The target is a peptidoglycan binding-like domain-containing protein from Streptomyces, possibly just one domain of it. The site spans several helices and their neighbouring loops, two aromatic residues on strands, and the C-terminus.

Target sequence: MTHHHKAATVLAAGLLAATAATGVAATTASAAEPTAPSVSASCSWRTNLGFYCGYDTRNVYSDYGDSGRQVKEIQALLRFRGIGIGPDGIDGRFGKDTRSAVKKFQRSWHLNDDGIVGPNTWTYLRTGV

Starting nanobody (VHH): EVQLVESGGGLVQAGGFLRLSCELRGSVSSSDGVAWFRQAPGKEREFVAGMKWNTFYAEFVKGRFTISRDNAKSTVYLQMSSLKPEDTAIYFCARFEPPRRRNPGEPPVYWGRGTQVTVSS

The two are predicted to dock like this:
């Protein structure tokens, strides 16, 4: 384990580590992430439905572990309002990030924040601003 | 009672600017969602811009319009720039409220009467 050249080889890394450890690299990586505020999405208003993001017109009861086009619609409706849905985006998988986003949406409308998309939550996803 | 009164519409040349105002009269919470919609002749009413805890816009806006709110004046604005003939429509202000004050299945929205915007080429 103890080799003389290992320390000499790392001295540039030590200097780099001091500069790289300044969080500049992490900040730079984060800066590349797209911003969500004021996002014009592919969601449009349809008579007798409300907002529609192109994935599903059905208001299917959805919960953690579900997948499909209805989950894509939920994710798109949340992102349309600037609510973060996690790094996987509109993937159609109702995971932790989607449930967290649903709970945030529910709290903003004083709905029961159970993380489940039932009739009341669908009503506000479709027609609430 | 809740009332929404739009103003500021009119005739404007293409490429021009216009600011619409919507006075929110009655009992209004700062946590209510507010929005602008529009309806051109022979078309369905369409969403333009919304605001609750952040702002969001229909894709056709493409940065040309800005929604804002002055809580001290209970007024919502739509600042419109780079106007096009396709923007010709009646513009409606809307207010959205929490579920406890509505019937099940009804949209949680109050509408203004609208203000006409006409963009000439």
């Amino acid at each position: 384990m103890t080799h003389h050249h290992k320390a000499a080889t790392v001295l540039a890394a030590g200097l780099l580590a001091a500069t790289a450890a300044t969080g500049v690299a992490a900040t730079t990586a984060s800066a590349a992430e797209p911003t969500a505020p004021s996002v014009s999405a592919s969601c449009s208003w349809r008579t007798n439905l409300g907002f529609y993001c192109g994935y599903d017109t059905r208001n299917v009861y959805s919960d953690y572990g579900d997948s499909g086009r209805q989950v894509k619609e939920i994710q798109a409706l949340l992102r349309f309002r600037g609510i973060g849905i996690g790094p996987d985006g509109i993937d159609g998988r109702f995971g932790k990030d989607t449930r967290s986003a649903v709970k945030k949406f529910q709290r903003s409308w004083h709905l029961n924040d159970d993380g489940i998309v039932g009739p009341n939550t669908w009503t506000y996803l479709r027609t609430g601003v | 009672e809740v009332q929404l009164v739009e103003s500021g519409g009119g005739l404007v040349q293409a490429g021009g600017f216009l600011r619409l105002s919507c006075e929110l009269r009655g009992s209004v919470s700062s946590s209510d969602g507010v929005a602008w919609f529009r309806q051109a002749p022979g078309k369905e009413r369409e969403f333009v811009a919304g605001m609750k805890w952040n702002t969001f816009y229909a894709e056709f806006v493409k940065g040309r319009f800005t929604i804002s709110r002055d809580n001290a004046k209970s007024t919502v604005y739509l600042q419109m720039s780079s106007l096009k003939p396709e923007d010709t429509a009646i513009y409606f202000c809307a207010r959205f409220e929490p579920p406890r004050r509505r019937n099940p299945g009804e949209p949680p929205v109050y509408w203004g009467r609208g203000t006409q915007v006409t963009v000439s080429s």

Residues are numbered sequentially along each chain, with no antibody numbering scheme. All structures and effects here were computed, and none was confirmed by experiment.

At the start, the binder's framework laid Phe37 against target Trp45 and Phe47 against target Phe51 and Phe80, while its Glu44 hydrogen-bonded to target Thr47. CDR2 covered the target around Arg81 and Ser108, and CDR3 met target Trp109, His110, Leu111, Tyr124 and the C-terminal residues. Each variant was made from the best design at that point, called the parent.

The first swap, K52L in CDR2, left predicted binding about the same. Binder Lys52 had hydrogen-bonded to the backbone of target Ser108 and rested against Ser108, Trp109 and Val129. Leucine kept the packing on the first two but gave up Val129 and the hydrogen bond, which suggests that the lysine's amine was dispensable. The starting design remained the parent.

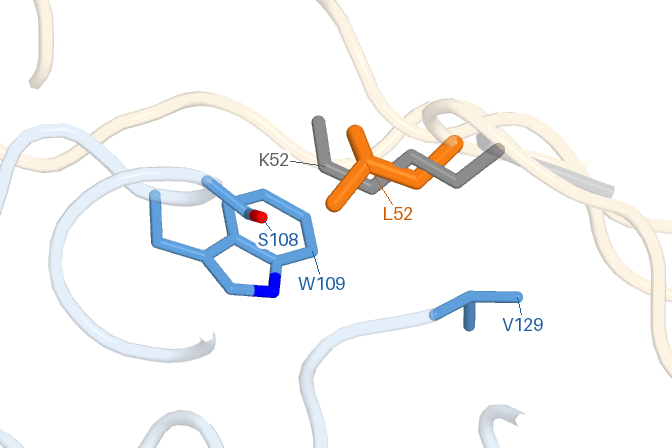
K52L, with the old side chain in gray, the new one in orange, and target Ser108, Trp109 and Val129 in blue. Here and below, any dashes link polar atoms that lie close in one sampled model; the description keeps to bonds found in a majority of the models.

Pairing G33K in CDR1 with P107R in CDR3 had a strongly negative predicted effect. Binder Gly33 had only grazed target Trp109, as had binder Pro107 target Thr127. The variant could not be placed reliably on the target, so there were no new contacts to interpret. Two long, charged side chains may have been hard to accommodate, but neither could be singled out.

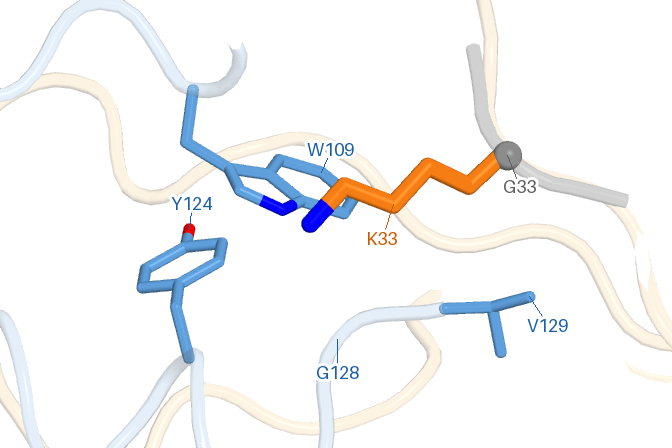
G33K, with the variant laid onto the parent's pose beside target Trp109, Tyr124, Gly128 and Val129.

With E106T in CDR3, the predicted effect was neutral. Binder Glu106 had made marginal contact with target Thr123, and threonine merely brushed Thr123 and Tyr124. Hydrogen bonds from binder Lys52 and Glu97 also disappeared at no evident cost. The swap was not kept.

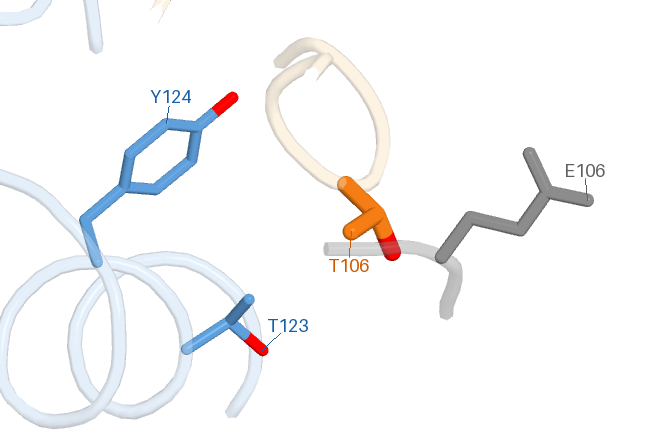
E106T near target Thr123 and Tyr124, with the old binder laid onto the new pose.

M51V in CDR2 plus E97W in CDR3 was predicted to weaken binding. Binder position 51 stayed at the fringe of target Val129. Binder Glu97 had made a backbone hydrogen bond to target Tyr124, whereas tryptophan only skimmed Trp109 and Tyr124. The big ring apparently found little to pack against, though shortening Met51 could also have mattered.

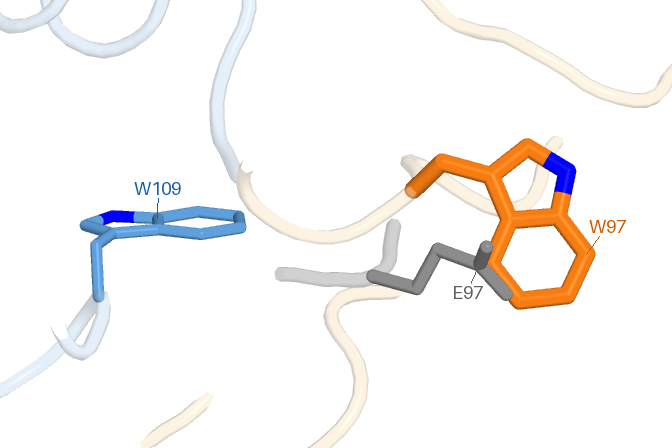
E97W beside target Trp109.

G105P, a single swap in CDR3, was predicted to strengthen binding greatly, and this variant became the parent. Binder Gly105 had no stable contact, and proline only lightly touched target Asn120, Thr123 and Tyr124. The pose shifted, however: binder Glu44, Phe47 and Pro99 gained packing on target Thr47, Trp45 and Trp109, respectively, while binder Lys52 lost some packing and Glu97 its hydrogen bond. The proline's own contacts hardly explain such a gain. Because glycine is flexible and proline restricts the backbone, a plausible reading is that the swap held the loop in a better-fitting shape.

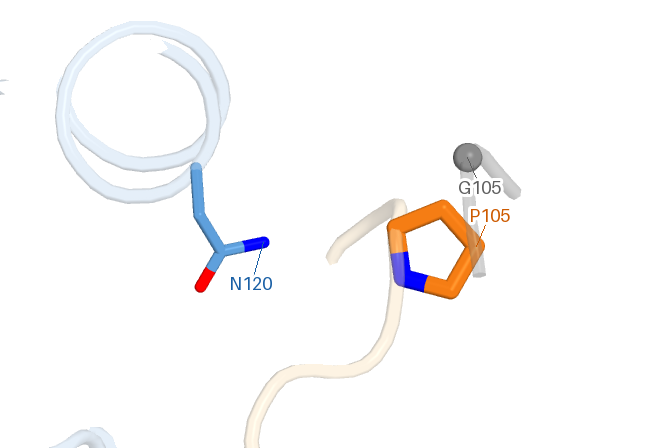
G105P near target Asn120, with the old binder superimposed on the new pose.

The adjacent CDR3 swaps P107L and P108K had a positive predicted effect, and both were carried forward. Binder Pro107 had by now settled against target Trp109, Tyr124 and Gly128. Leucine kept both aromatic partners, traded Gly128 for Thr127 and added a backbone hydrogen bond to Tyr124. Binder Pro105 also came to rest on target Leu111 and Asn120. Binder position 108 went from a glancing contact with target Tyr124 to no lasting one. The contacts point to leucine, whose nonpolar side chain suits aromatic faces, but the two swaps were not tested separately.

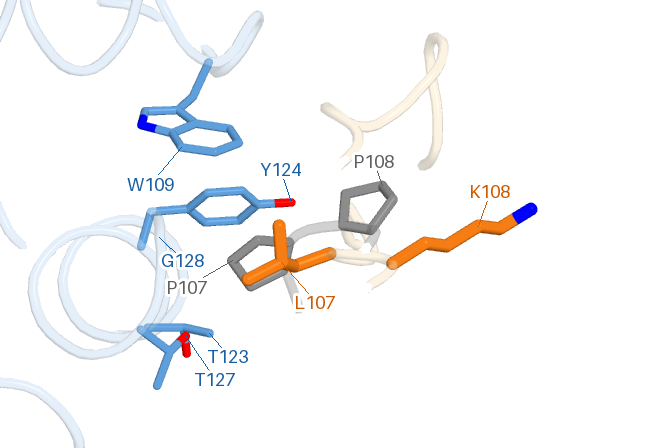
P107L and P108K with target Trp109, Thr123, Tyr124, Thr127 and Gly128.

For V34A in CDR1 together with L107G, the predicted effect was negative. Binder position 34 remained barely in reach of target Val129. Glycine at binder position 107 lost the leucine's packing and backbone hydrogen bond, leaving a faint contact with target Thr123, and the pose moved. Uncovering the aromatic patch and loosening the loop are likely causes, although V34A may have contributed.

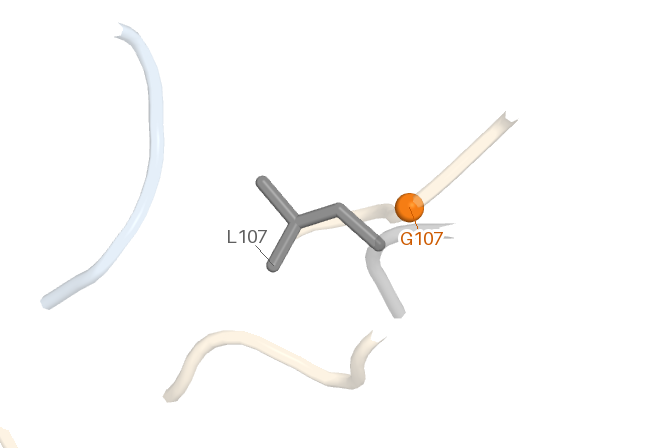
L107G, with the old binder laid onto the new pose and no target residue close enough to draw.

V34F alone made no real difference to predicted binding. Phenylalanine, like valine, scarcely touched target Val129, so the extra bulk added no packing on the target. A hydrogen bond appeared between binder Ser31 and target His110, but the parent stayed as it was.

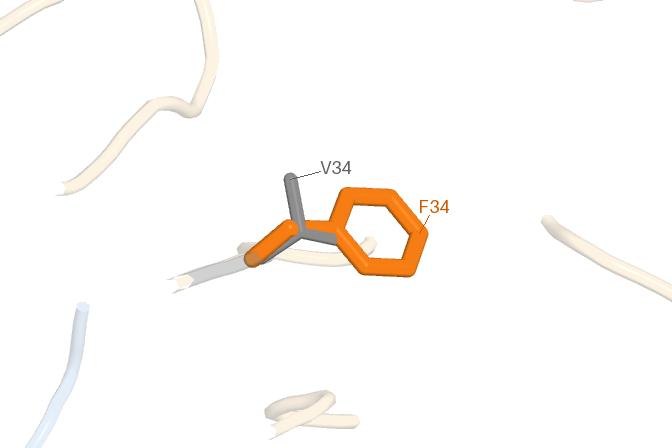
V34F, with the old binder overlaid on the new pose and no target residue near enough to show.

Y57V in CDR2 was expected to weaken binding. Both side chains only grazed target Phe80, so direct contacts do not account for this. The pose shifted, and binder Glu59 lost a hydrogen bond to target Ser42 while binder Arg102 gained packing on target Leu111 and Asn112. The tyrosine may have been supporting the shape of CDR2.

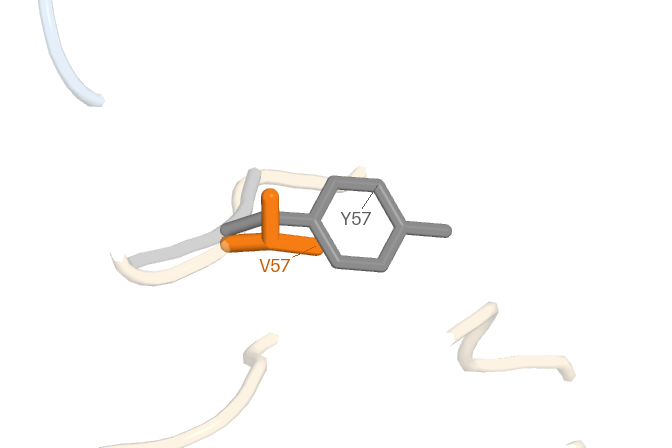
Y57V, with no target residue within drawing range.

Combining Y57W with L107I weakened predicted binding sharply. Tryptophan at binder position 57 was as peripheral to target Phe80 as tyrosine had been. Binder Ile107 lay against target Thr123 and Thr127, without the leucine's packing on Trp109 and Tyr124 or its backbone hydrogen bond. In the shifted pose, binder Glu44 also lost its bond to target Thr47. Isoleucine branches closer to the backbone than leucine and may have fitted this loop poorly, but Y57W could share the blame.

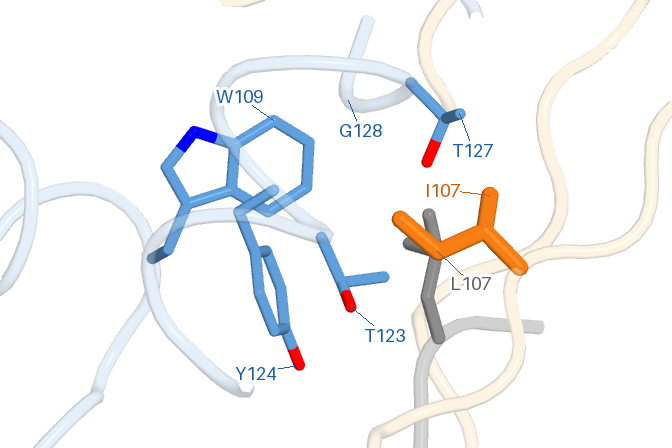
L107I with target Trp109, Thr123, Tyr124, Thr127 and Gly128.

P98R in CDR3 with the reversion L107P came out about level in predicted binding. Binder Arg98 kept the proline's contacts with target Trp109 and His110, added packing on Ser108, and hydrogen-bonded to the backbone of target Arg107 and Ser108. Meanwhile, binder Pro107 held on to target Tyr124 and Thr127 but lacked the leucine's Trp109 contact and hydrogen bond, and binder Pro105 lost its packing. Gains in one part of the loop may have offset losses in another. Neither swap was kept.

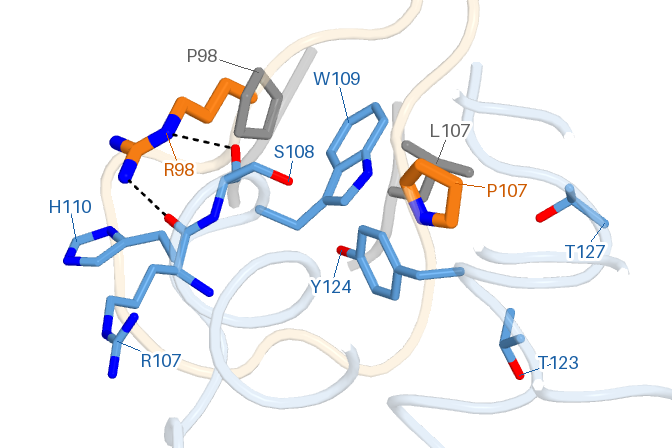
L107P and P98R with target Arg107, Ser108, Trp109, His110, Tyr124 and Thr127.

The predicted effect of F96W and P105R, both in CDR3, was negative. Binder Trp96 retained the phenylalanine's packing on target Trp109, Gly128 and Val129 and added a hydrogen bond to the Thr127 backbone. Binder Arg105, however, found no stable partner where proline had sat on target Leu111 and Asn120. The pose shifted and binder Leu107 lost its hydrogen bond. Given the earlier G105P result, removing the proline is the likelier cause.

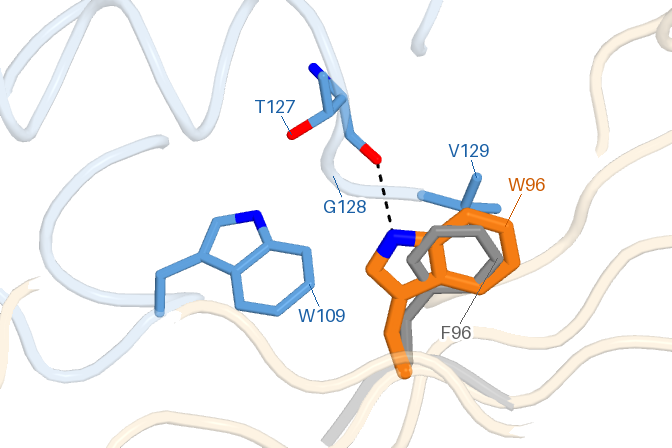
F96W among target Trp109, Thr127, Gly128 and Val129.

F56G in CDR2 with L107H was predicted to weaken binding greatly. Binder Phe56 had bridged target Phe80, Arg81 and Val129, and glycine held none of them. Binder His107 kept only target Thr127 from the leucine's partners, and the nanobody adopted a different pose. Stripping nonpolar contacts from two loops at once probably left too little to hold the old one.

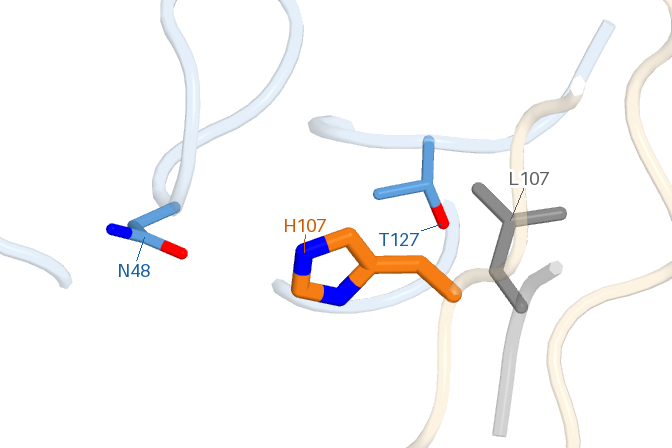
L107H near target Asn48 and Thr127, with the old binder laid onto the new pose.

V34F returned alongside W53L in CDR2, and the pair was predicted to strengthen binding, giving a new parent. Binder Trp53 had been packing on target Ser108 alone, whereas leucine reached Ile83, Lys104 and Ser108. Binder Asn54 gained packing on target Gly82, and binder Pro105 a backbone hydrogen bond to target Tyr124, though binder Ala35 eased off target Val129. Binder Phe34 remained peripheral. Since V34F alone had been neutral in the same parent, W53L probably drove the gain, perhaps because the smaller side chain nestled better between the isoleucine and the lysine's aliphatic stem.

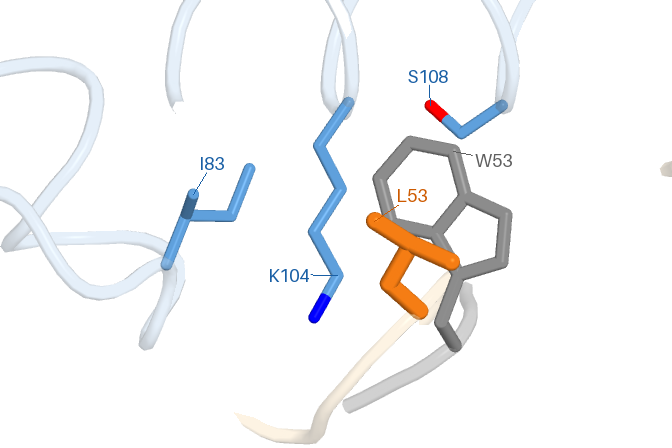
W53L with target Ile83, Lys104 and Ser108, the old binder laid onto the new pose.

A35P in CDR1 and P99Y in CDR3 together had a large negative predicted effect. Binder Pro35 packed against target Val129, which alanine had only brushed, but binder Tyr99 lost the proline's hold on target Tyr124 and found no replacement. As the pose shifted, binder Phe96 left target Trp109 and Gly128. Adding one proline and removing another both alter backbone preferences, so either swap could have been responsible.

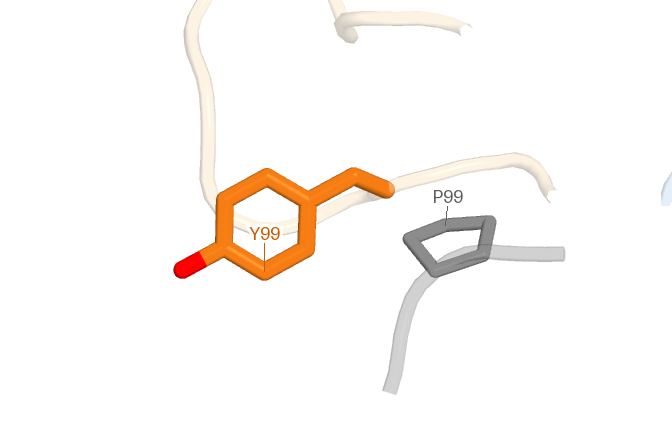
P99Y, with the old binder placed on the new pose and no target residue close enough to draw.

N54Y in CDR2 left predicted binding essentially unchanged and was not kept. Binder Asn54 had hydrogen-bonded to the backbone of target Arg81 and Gly82 and rested on Gly82. Tyrosine gave up those bonds but lay across target Gly82, Ile83 and Lys104 and hydrogen-bonded to Lys104. It looked like an even trade.

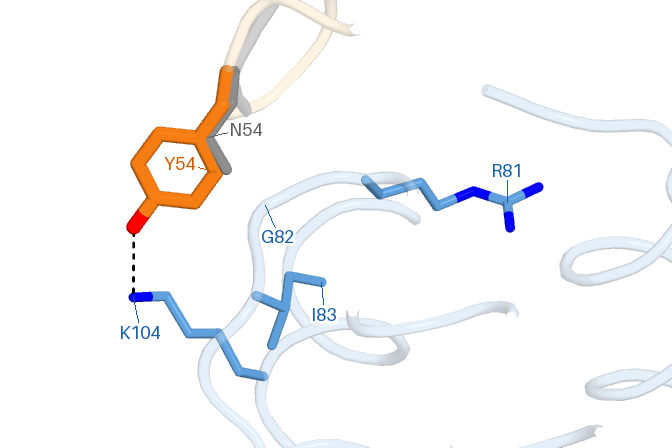
N54Y with target Arg81, Gly82, Ile83 and Lys104.

For the CDR3 pair F96L and P98W, the prediction was much weaker binding. Binder Leu96 only skimmed target Thr127 and Val129, where phenylalanine had packed on Trp109, Gly128 and Val129. Binder Trp98 extended the proline's contact with target Trp109 to Tyr124, Thr127 and Gly128, with a hydrogen bond to Thr127, but in a different pose. The tryptophan seems to have taken over part of the phenylalanine's surface without preserving the overall fit.

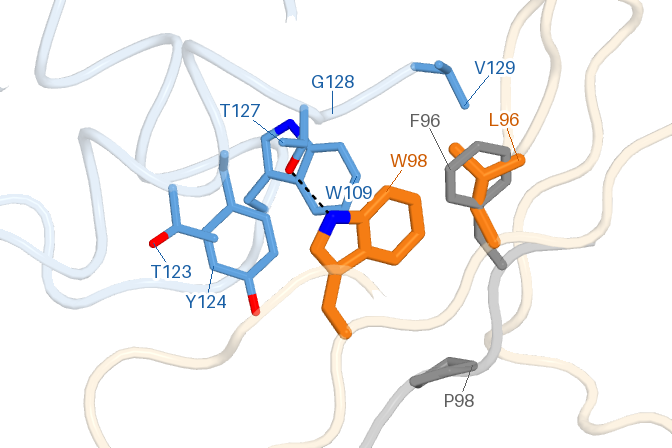
P98W and F96L with target Trp109, Tyr124, Thr127, Gly128 and Val129, the old binder laid onto the new pose.

S31E in CDR1 had a neutral predicted effect and was not carried forward. Binder Ser31 had been in slight contact with target His110, and glutamate formed a hydrogen bond to it. A polar bond at the rim of an interface competes with water, which may be why this one added so little.

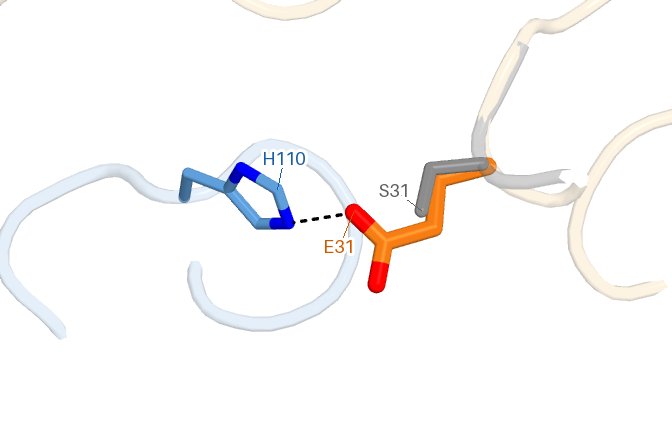
S31E beside target His110, with the old binder superimposed on the new pose.

The best design overall carried V34F, W53L, G105P, P107L and P108K. It was predicted to bind far better than the start, with a confidently modelled interface.

Final sequence: EVQLVESGGGLVQAGGFLRLSCELRGSVSSSDGFAWFRQAPGKEREFVAGMKLNTFYAEFVKGRFTISRDNAKSTVYLQMSSLKPEDTAIYFCARFEPPRRRNPPELKVYWGRGTQVTVSS

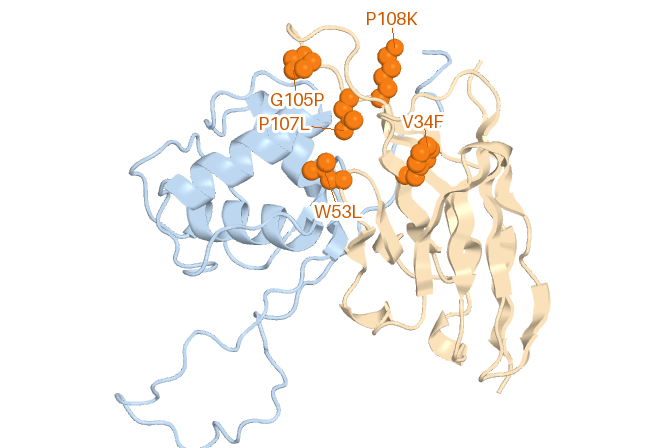
The whole final complex, with the target in pale blue, the binder in pale orange and the side chains that differ from the start as orange spheres.

For this target, the predictions favor a shaped CDR3 that presents nonpolar side chains to target Trp109, Tyr124 and the C-terminus. On the binder, that meant an aromatic ring at 96, prolines at 99 and 105, and leucine at 107, with backbone hydrogen bonds from positions 105 to 107 to target Tyr124. Pro105 has the cleanest evidence, since the others were only changed in pairs. In CDR2 they favor leucine at 53, phenylalanine at 56 against target Phe80, Arg81 and Val129, and the original tyrosine at 57. Binder framework residues Phe37, Glu44 and Phe47 completed the interface but were never varied.

Binder positions 31, 34, 52, 54 and 106 each tolerated a quite different side chain, and new side-chain hydrogen bonds alone brought no predicted gain. The predictions argue against replacing binder Pro99, Pro105 or Tyr57, shrinking Phe56 or Phe96, or putting glycine, isoleucine, histidine or arginine at 107, with the caveat that most of those swaps came with a second one.